Side-chain changes in a minibinder against the EAF3 MRG domain

Our target is the MRG domain of chromatin modification-related protein EAF3, from Cryptococcus neoformans var. neoformans serotype D: KRPEVKIVIPDVLKLVLVDDWENVTKNNQLVALPRKPNVRELLEEYRQYASASKKQERSDRATALLSEIISGITLYFDKALGNNLLYRFERAQYVEQKRQNPEKPMSEIYGAEHLLRLFVNFGPFIAYTNIDTESLNILRDYINDIMQWMIKEQKRLFMKEYEETTTHYQNLSR

We start from this 66-residue minibinder: RYAGGLTFDETYDEVLDRLQSEIIVNVEEYQERVVEGDDEEDEDVDNVAEIVEVLNEWLSVLGNPR

Predicted complex (target, then binder):
């Protein structure tokens, strides 16, 4: 028995996901790596934003919870990127990044584009965990807040123009 | 903006399929492995099992704040 878990992606970010998919799977384009900001950096920016913009007192517990959320998302992203967050066309780029930067976690290379894919994939994974309803609601609320912040910062966080790839790259990716 | 004459909703469903379908298959196989005690080797299933286990630990901390 598993709960129905749904992370509802705002329509603005669905458009970003569709453009991302078309760029990578239809147009032979890729994001430039490393991204700026990368996932580690943008989640730290969100942490600072959430701490500053909420009017509730900055209690030790609220601060610890927010930090735990950010750390968990970062760990999950690092574990998921290589096997779960890439379109086929991106595999050669990923392999080259791992070759050149074997000690860098993926959250220091990839950015908002791939983080958004993580939020899309969250439901299938979480459905097979032992999470209780209260914890799920807390996590969903934070993910929703992160996505709203990403919309607010959309022009800065998402690459406006993906890069064209060479014919050599395209042949490797077949 | 829309590929191959699909509506936006149909295009978004393609995105979901491309991102989620292998995950869904592999976590379902993981669940069968857990329930039935099957220990066949499968790197894709092992990967999702690791992620589910990491998520379980992280989520238990969130649900039981100290």
């Amino acid at each position: 028995k598993r709960p129905e878990v749904k992370i509802v992606i705002p329509d603005v970010l669905k458009l970003v996901l569709v453009d991302d998919w078309e760029n990578v799977t239809k147009n032979n384009q890729l994001v430039a790596l490393p991204r700026k900001p990368n996932v580690r950096e943008l989640l730290e920016e969100y942490r600072q934003y959430a701490s500053a913009s909420k009017k509730q007192e900055r209690s030790d517990r609220a601060t610890a919870l927010l930090s735990e959320i950010i750390s968990g998302i970062t760990l999950y992203f690092d574990k998921a990127l290589g096997n779960n967050l890439l379109y086929r066309f991106e595999r050669a780029q990923y392999v080259e990044q791992k070759r050149q930067n074997p000690e860098k976690p993926m959250s220091e290379i990839y950015g908002a584009e791939h983080l958004l894919r993580l939020f899309v994939n969250f439901g299938p994974f979480i459905a097979y965990t032992n999470i209780d309803t209260e914890s799920l609601n807390i996590l969903r609320d934070y993910i929703n807040d992160i996505m709203q912040w990403m919309i607010k910062e959309q022009k800065r966080l998402f690459m406006k123009e993906y890069e064209e790839t060479t014919t050599h790259y395209q042949n490797l990716s077949r | 903006r829309y590929a191959g004459g699909l509506t936006f909703d149909e295009t978004y469903d393609e995105v979901l399929d491309r991102l989620q379908s292998e995950i869904i298959v592999n976590v379902e196989e993981y669940q069968e492995r857990v329930v039935e005690g099957d220990d066949e080797e499968d790197e894709d299933v092992d990967n999702v099992a690791e992620i589910v286990e990491v998520l379980n630990e992280w989520l238990s901390v969130l649900g039981n704040p100290r």

The site is largely helical, and the binder lays two helices across it. The first runs from target Val18 and Trp21, past Tyr87 and Val120, to Phe125 and Tyr128. The second covers target Lys79, Tyr76, Gly72 and Ile69, and leads into a short tail.

Every structure here is a prediction, and every effect comes from comparing computed interfaces, with nothing measured. Each candidate mutates the best binder so far, which we call the reference.

We begin with valine 15 to isoleucine and leucine 55 to glutamine, a pair predicted to weaken binding greatly. In the reference, Val15 rests on target Val18 and Trp21, and Leu55 sits among target Tyr76, Phe125 and Thr129. The candidate cannot be placed reliably, so we have no new contacts to read. A polar amide between aromatic rings is the likelier problem, although the extra bulk at 15 could contribute.

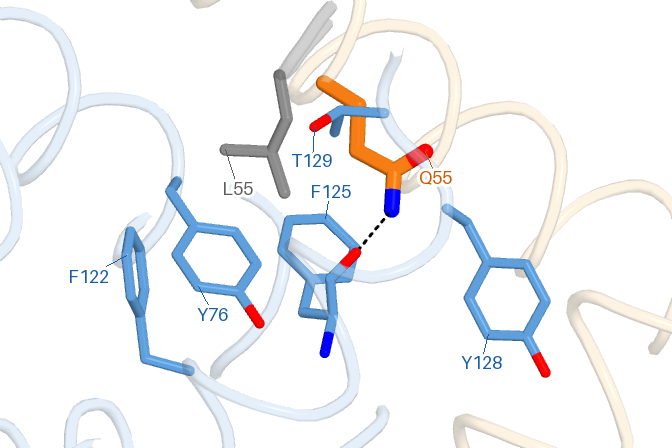
Leucine 55 to glutamine beside target Tyr76, Phe125 and Thr129, with the old side chain gray, the new one orange and target residues blue. Throughout, dashed lines are the polar contacts of just the one model drawn; only those that persist from model to model count as bonds in the text.

Next come valine 35 to aspartate, asparagine 64 to phenylalanine and proline 65 to isoleucine. Predicted binding is much stronger, and this becomes the reference. Asn64 has no stable partner, whereas Phe64 lies against target Ile131, Ser135 and Ile138. Pro65 only grazes target Arg61, while Ile65 settles on target Asn130. Position 35 makes no lasting contact either way. The tail probably helps by covering exposed hydrophobic surface, but we cannot credit any single mutation.

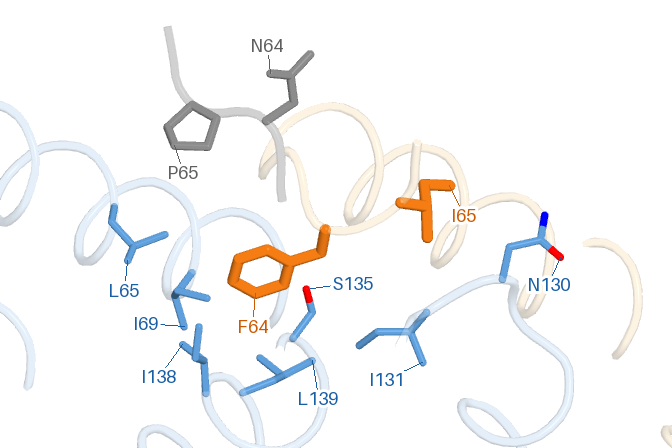
Asparagine 64 to phenylalanine and proline 65 to isoleucine near target Asn130, Ile131, Ser135 and Ile138, with the old binder overlaid on the new pose.

Valine 61 to serine, on its own, is predicted to be neutral. Valine leans on target Glu68 and serine hardly reaches it, while backbone hydrogen bonds appear elsewhere. That contact seems to matter little, and the reference stays.

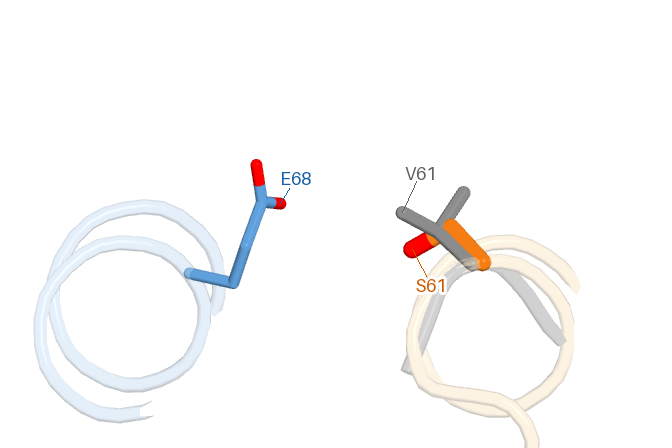
Valine 61 to serine next to target Glu68.

Now take isoleucine 23 to histidine, valine 52 to phenylalanine and tryptophan 58 to phenylalanine. Together they are predicted to be highly deleterious. Trp58 touches target Ile69, Gly72, Ile73 and Leu139 and hydrogen-bonds to the backbone of target Glu68. Phenylalanine, smaller and without the ring NH, keeps only Ile69 and Gly72. His23 stays against target Asn84 and Phe125 and adds hydrogen bonds, and Phe52 keeps valine's partners. The lost tryptophan is a plausible cause, though burying a polar histidine may also cost something.

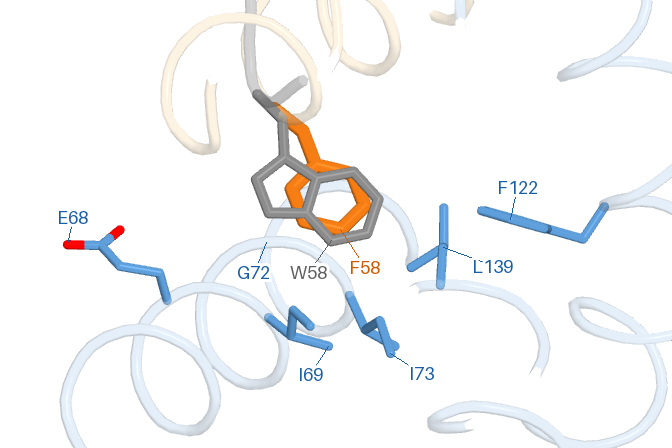
Tryptophan 58 to phenylalanine among target Glu68, Ile69, Gly72, Ile73 and Leu139.

With threonine 11 to alanine and arginine 18 to glutamate, we expect a slightly stronger binder, and both mutations enter the reference. Ala11 keeps threonine's contacts with target Val18 and Trp21. Arg18 only brushes target Trp21, Thr25 and Tyr87, whereas Glu18 rests against Tyr87. Binder Ala3 also gains a backbone hydrogen bond to target Glu22. Alanine's preference for helices may help, as may removing a positive charge near target Arg88.

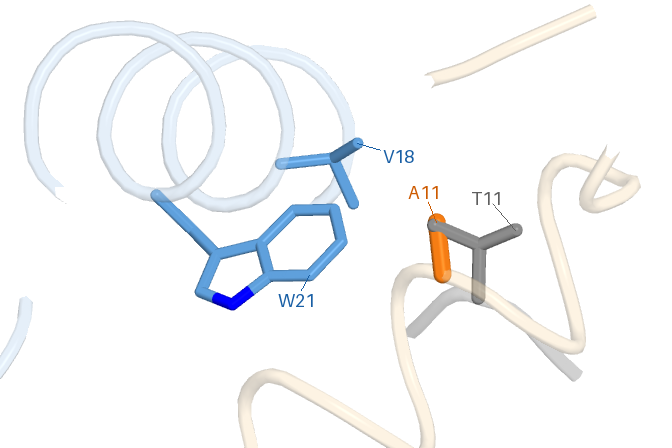
Threonine 11 to alanine against target Val18 and Trp21.

Valine 61 to serine returns on this new background, and predicted binding is essentially unchanged. Here both side chains merely skim target Glu68, again suggesting a peripheral position. We keep valine.

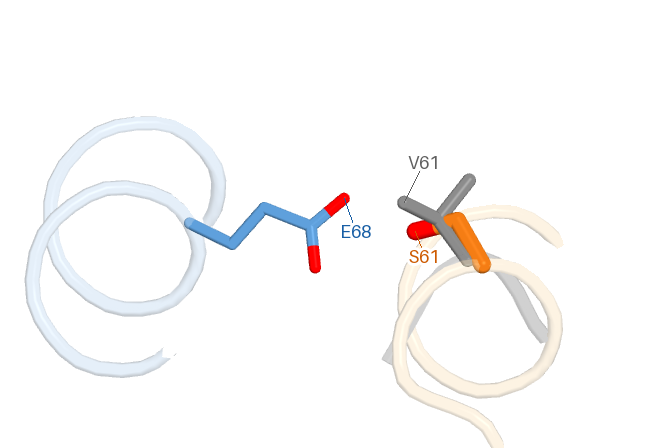
Valine 61 to serine, shown with target Glu68.

The next candidate combines phenylalanine 8 to tyrosine, valine 25 to alanine and valine 27 to leucine. It is predicted to be tolerated, without gain, and is set aside. Either ring at 8 lies on target Lys14, Leu15 and Val18, and position 25 has no regular partner. Leu27 adds target Pro124 to valine's Phe125 and Tyr128, but binder Gln20 loses Pro124, so contact may simply be redistributed.

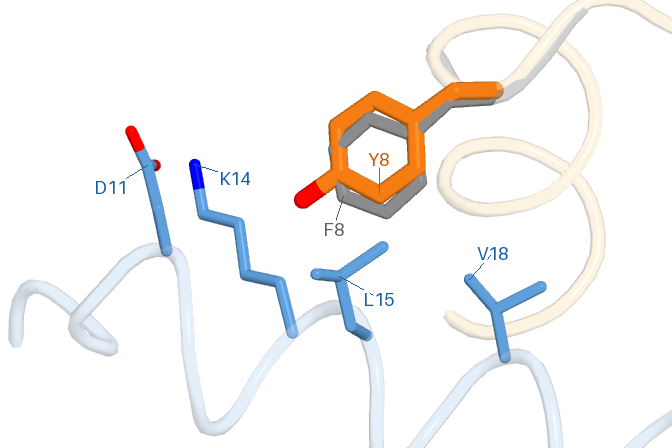
Phenylalanine 8 to tyrosine beside target Lys14, Leu15 and Val18.

Isoleucine 23 to valine is predicted to be neutral. The shorter side chain holds target Asn84 and Phe125 but lets go of target Asn121, which gains a hydrogen bond from the backbone of binder Leu19. A smaller residue with the same branching apparently suffices, though the reference keeps isoleucine.

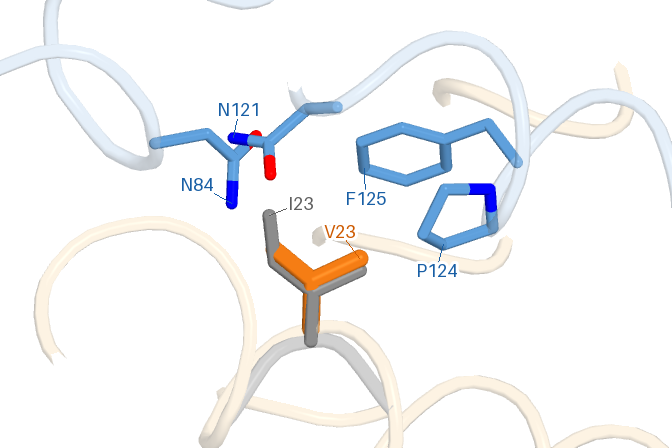
Isoleucine 23 to valine near target Asn84, Asn121 and Phe125.

For tyrosine 12 to tryptophan, predicted binding stays about level. The larger ring retains target Lys14, Leu17 and Val18 and also reaches target Ile9. Tyrosine may already cover the useful surface, and it stays.

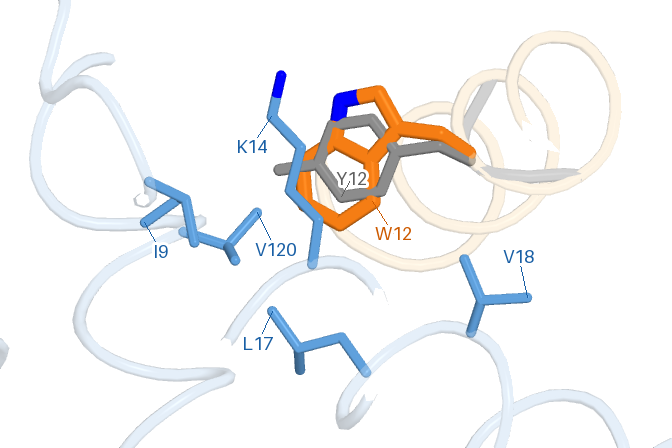
Tyrosine 12 to tryptophan among target Ile9, Lys14, Leu17 and Val18.

Then we have alanine 11 to phenylalanine, leucine 19 to methionine and isoleucine 23 to leucine, predicted to be severely damaging. Met19 keeps target Arg117 and Val120 but trades Tyr87 for Asn121. Leu23 trades target Asn84 for Pro124. Phe11 has the same partners as alanine, yet binder Tyr2 loses target Val18, and binder Ala3 loses its links to target Glu22 and Lys26. The ring may crowd that opening loop, or the reshaped middle of the helix may fit poorly; we cannot separate these effects.

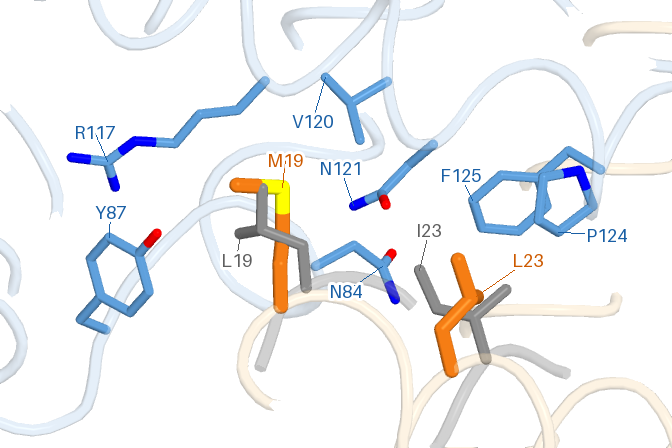
Leucine 19 to methionine and isoleucine 23 to leucine, with target Asn84, Tyr87, Val120, Asn121 and Phe125.

Alanine 3 to methionine, valine 15 to methionine and glutamate 28 to glycine give a candidate expected to bind about as well as the reference, which stands. Met3 contacts target Val18, Trp21 and Glu22 but lacks alanine's backbone hydrogen bond. Met15 keeps target Leu17 and Trp21 while losing Val18, and position 28 scarcely meets target Tyr128 in either form. Gains and losses may cancel.

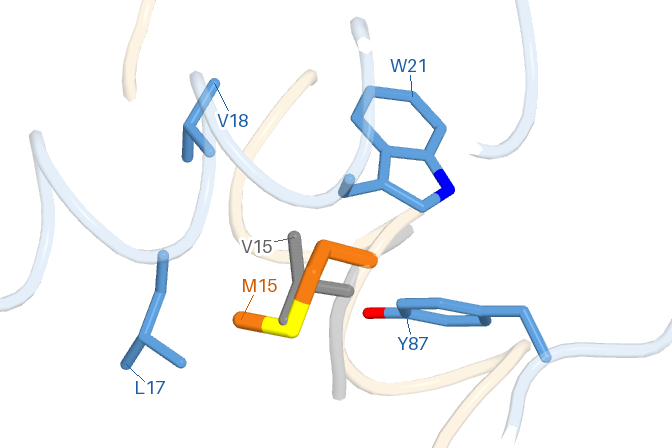
Valine 15 to methionine near target Leu17, Val18 and Trp21.

Consider leucine 19 to isoleucine with glutamine 31 to leucine. Predicted binding is far weaker. Position 19 still meets target Tyr87, Arg117 and Val120, and position 31 still meets target Tyr128, so these contacts do not explain the result. On the other helix, binder Val52 and Leu55 lose target Thr129. Perhaps branching closer to the backbone at 19 shifts the binder, or the amide at 31 matters.

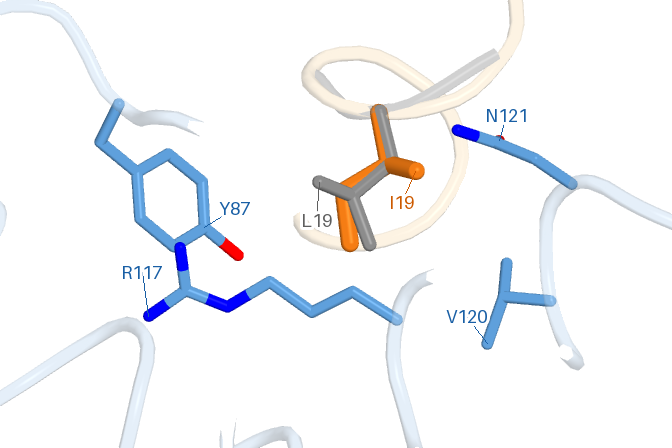
Leucine 19 to isoleucine among target Tyr87, Arg117 and Val120.

Valine 15 to phenylalanine, glutamine 20 to methionine and glutamate 28 to tryptophan are together predicted to weaken binding. Gln20 hydrogen-bonds to the backbone of target Val120; methionine stays in contact but cannot replace that bond. Phe15 swaps target Val18 for Val120, while neighboring binder Ala11 and Tyr12 lose contacts. Trp28 reaches target Arg2, where glutamate only grazed target Tyr128. The missing bond and crowding at 15 are both reasonable suspects.

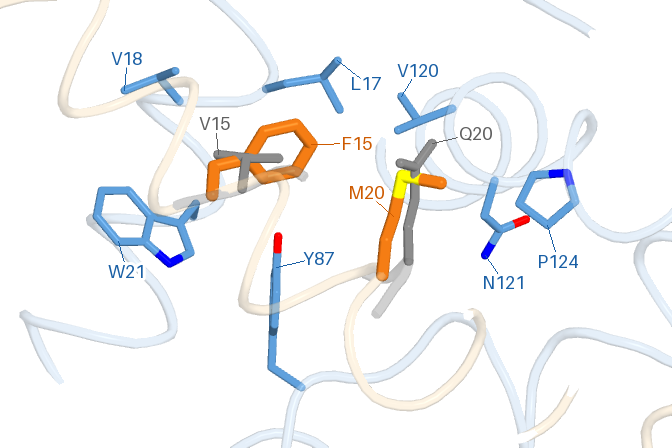
Valine 15 to phenylalanine and glutamine 20 to methionine, with target Val18, Trp21, Val120 and Pro124.

Phenylalanine 64 to tryptophan is predicted to be neutral and is not kept. Tryptophan gains target Ile69 and Leu139 and a backbone hydrogen bond with target Asp132, but gives up Ile131. Binder Trp58, Leu59 and Leu62 also lose hydrophobic contacts, so the larger ring may gain at its neighbors' expense.

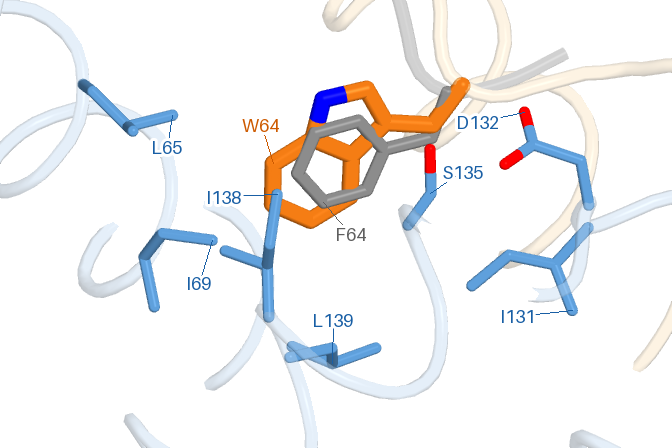
Phenylalanine 64 to tryptophan near target Ile69, Ile131, Asp132, Ile138 and Leu139.

Valine 54 to phenylalanine is predicted to be slightly advantageous, and it joins the reference. Valine touches target Leu75 and Lys79; the ring keeps both and extends to target Tyr76. This mutation comes alone, so we can assign it the gain, which probably reflects fuller coverage of a nonpolar patch.

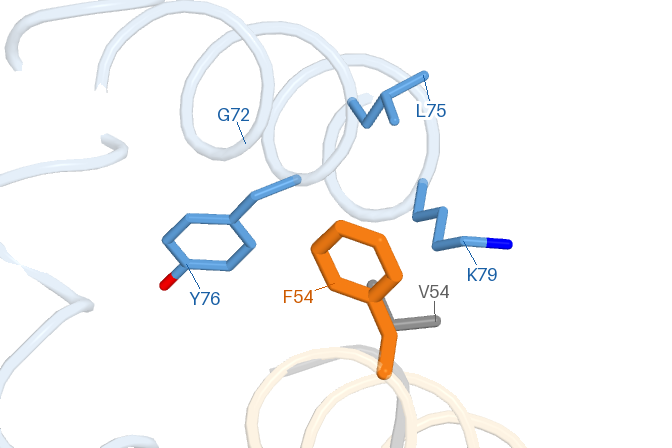
Valine 54 to phenylalanine against target Leu75, Tyr76 and Lys79.

With tyrosine 2 to phenylalanine, glutamate 18 to tryptophan and glutamine 20 to threonine, predicted binding hardly moves, and the reference holds. Phe2 keeps target Val18 but loses Glu22. Trp18 stays on target Tyr87 and adds a hydrogen bond to the backbone of target Leu86. Thr20 remains against target Val120 and Pro124 without glutamine's hydrogen bond, so that bond appears either dispensable or replaceable.

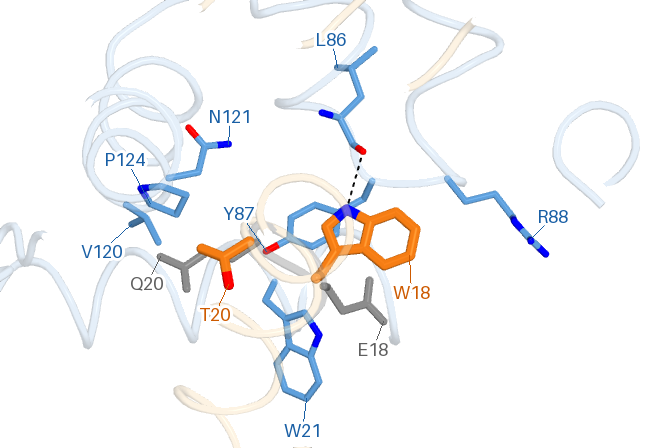
Glutamine 20 to threonine and glutamate 18 to tryptophan, with target Leu86, Tyr87, Val120 and Pro124.

Pairing phenylalanine 8 to tyrosine with isoleucine 23 to proline is expected to give a much weaker binder. Tyr8 keeps the same partners, as it did when tolerated earlier. Pro23 retains target Asn84 and Phe125 but loses Asn121, and the binder's opening loop rearranges. Valine lost that same contact without penalty, so the likelier cause is proline's backbone, which lacks the NH needed in the middle of a helix.

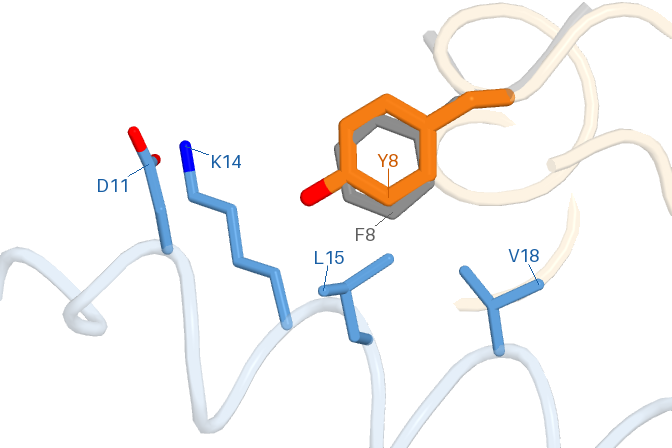
Phenylalanine 8 to tyrosine, shown with target Asp11, Lys14, Leu15 and Val18.

The best design overall carries threonine 11 to alanine, arginine 18 to glutamate, valine 35 to aspartate, valine 54 to phenylalanine, asparagine 64 to phenylalanine and proline 65 to isoleucine. Its interface is modelled with confidence, and its predicted binding is far stronger than that of the starting design.

Here is its sequence: RYAGGLTFDEAYDEVLDELQSEIIVNVEEYQERVDEGDDEEDEDVDNVAEIVEFLNEWLSVLGFIR

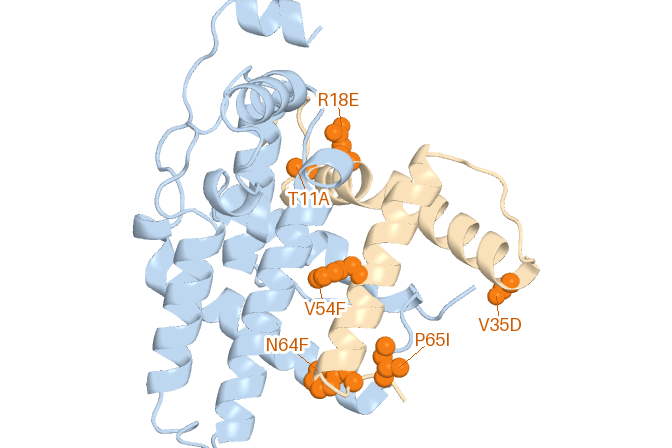
The whole final complex, with the target pale blue, the binder pale orange and side chains that differ from the start as orange spheres.

So what does this target want? On the binder's first helix, the predictions favor aromatic rings at 8 and 12 and small residues at 11 and 15, covering the surface around target Val18 and Trp21, though methionine also passes at 15. They favor leucine at 19, against target Tyr87 and Val120, and isoleucine or valine at 23, against target Phe125. On the second helix, they favor phenylalanine at 54 and leucine at 55 around target Tyr76, and tryptophan at 58 for its broad ring and hydrogen bond. The largest gain accompanies a hydrophobic tail, with an aromatic at 64 beside target Ile138 and isoleucine at 65.

The predictions argue against proline at 23, a polar residue at 55, a smaller ring at 58, a reshaped side chain at 19 and phenylalanine at 11 or 15, although each warning comes from combined mutations. Enlarging the rings at 12 or 64 adds no predicted benefit, so a new contact is best judged alongside what happens to the rest of the interface.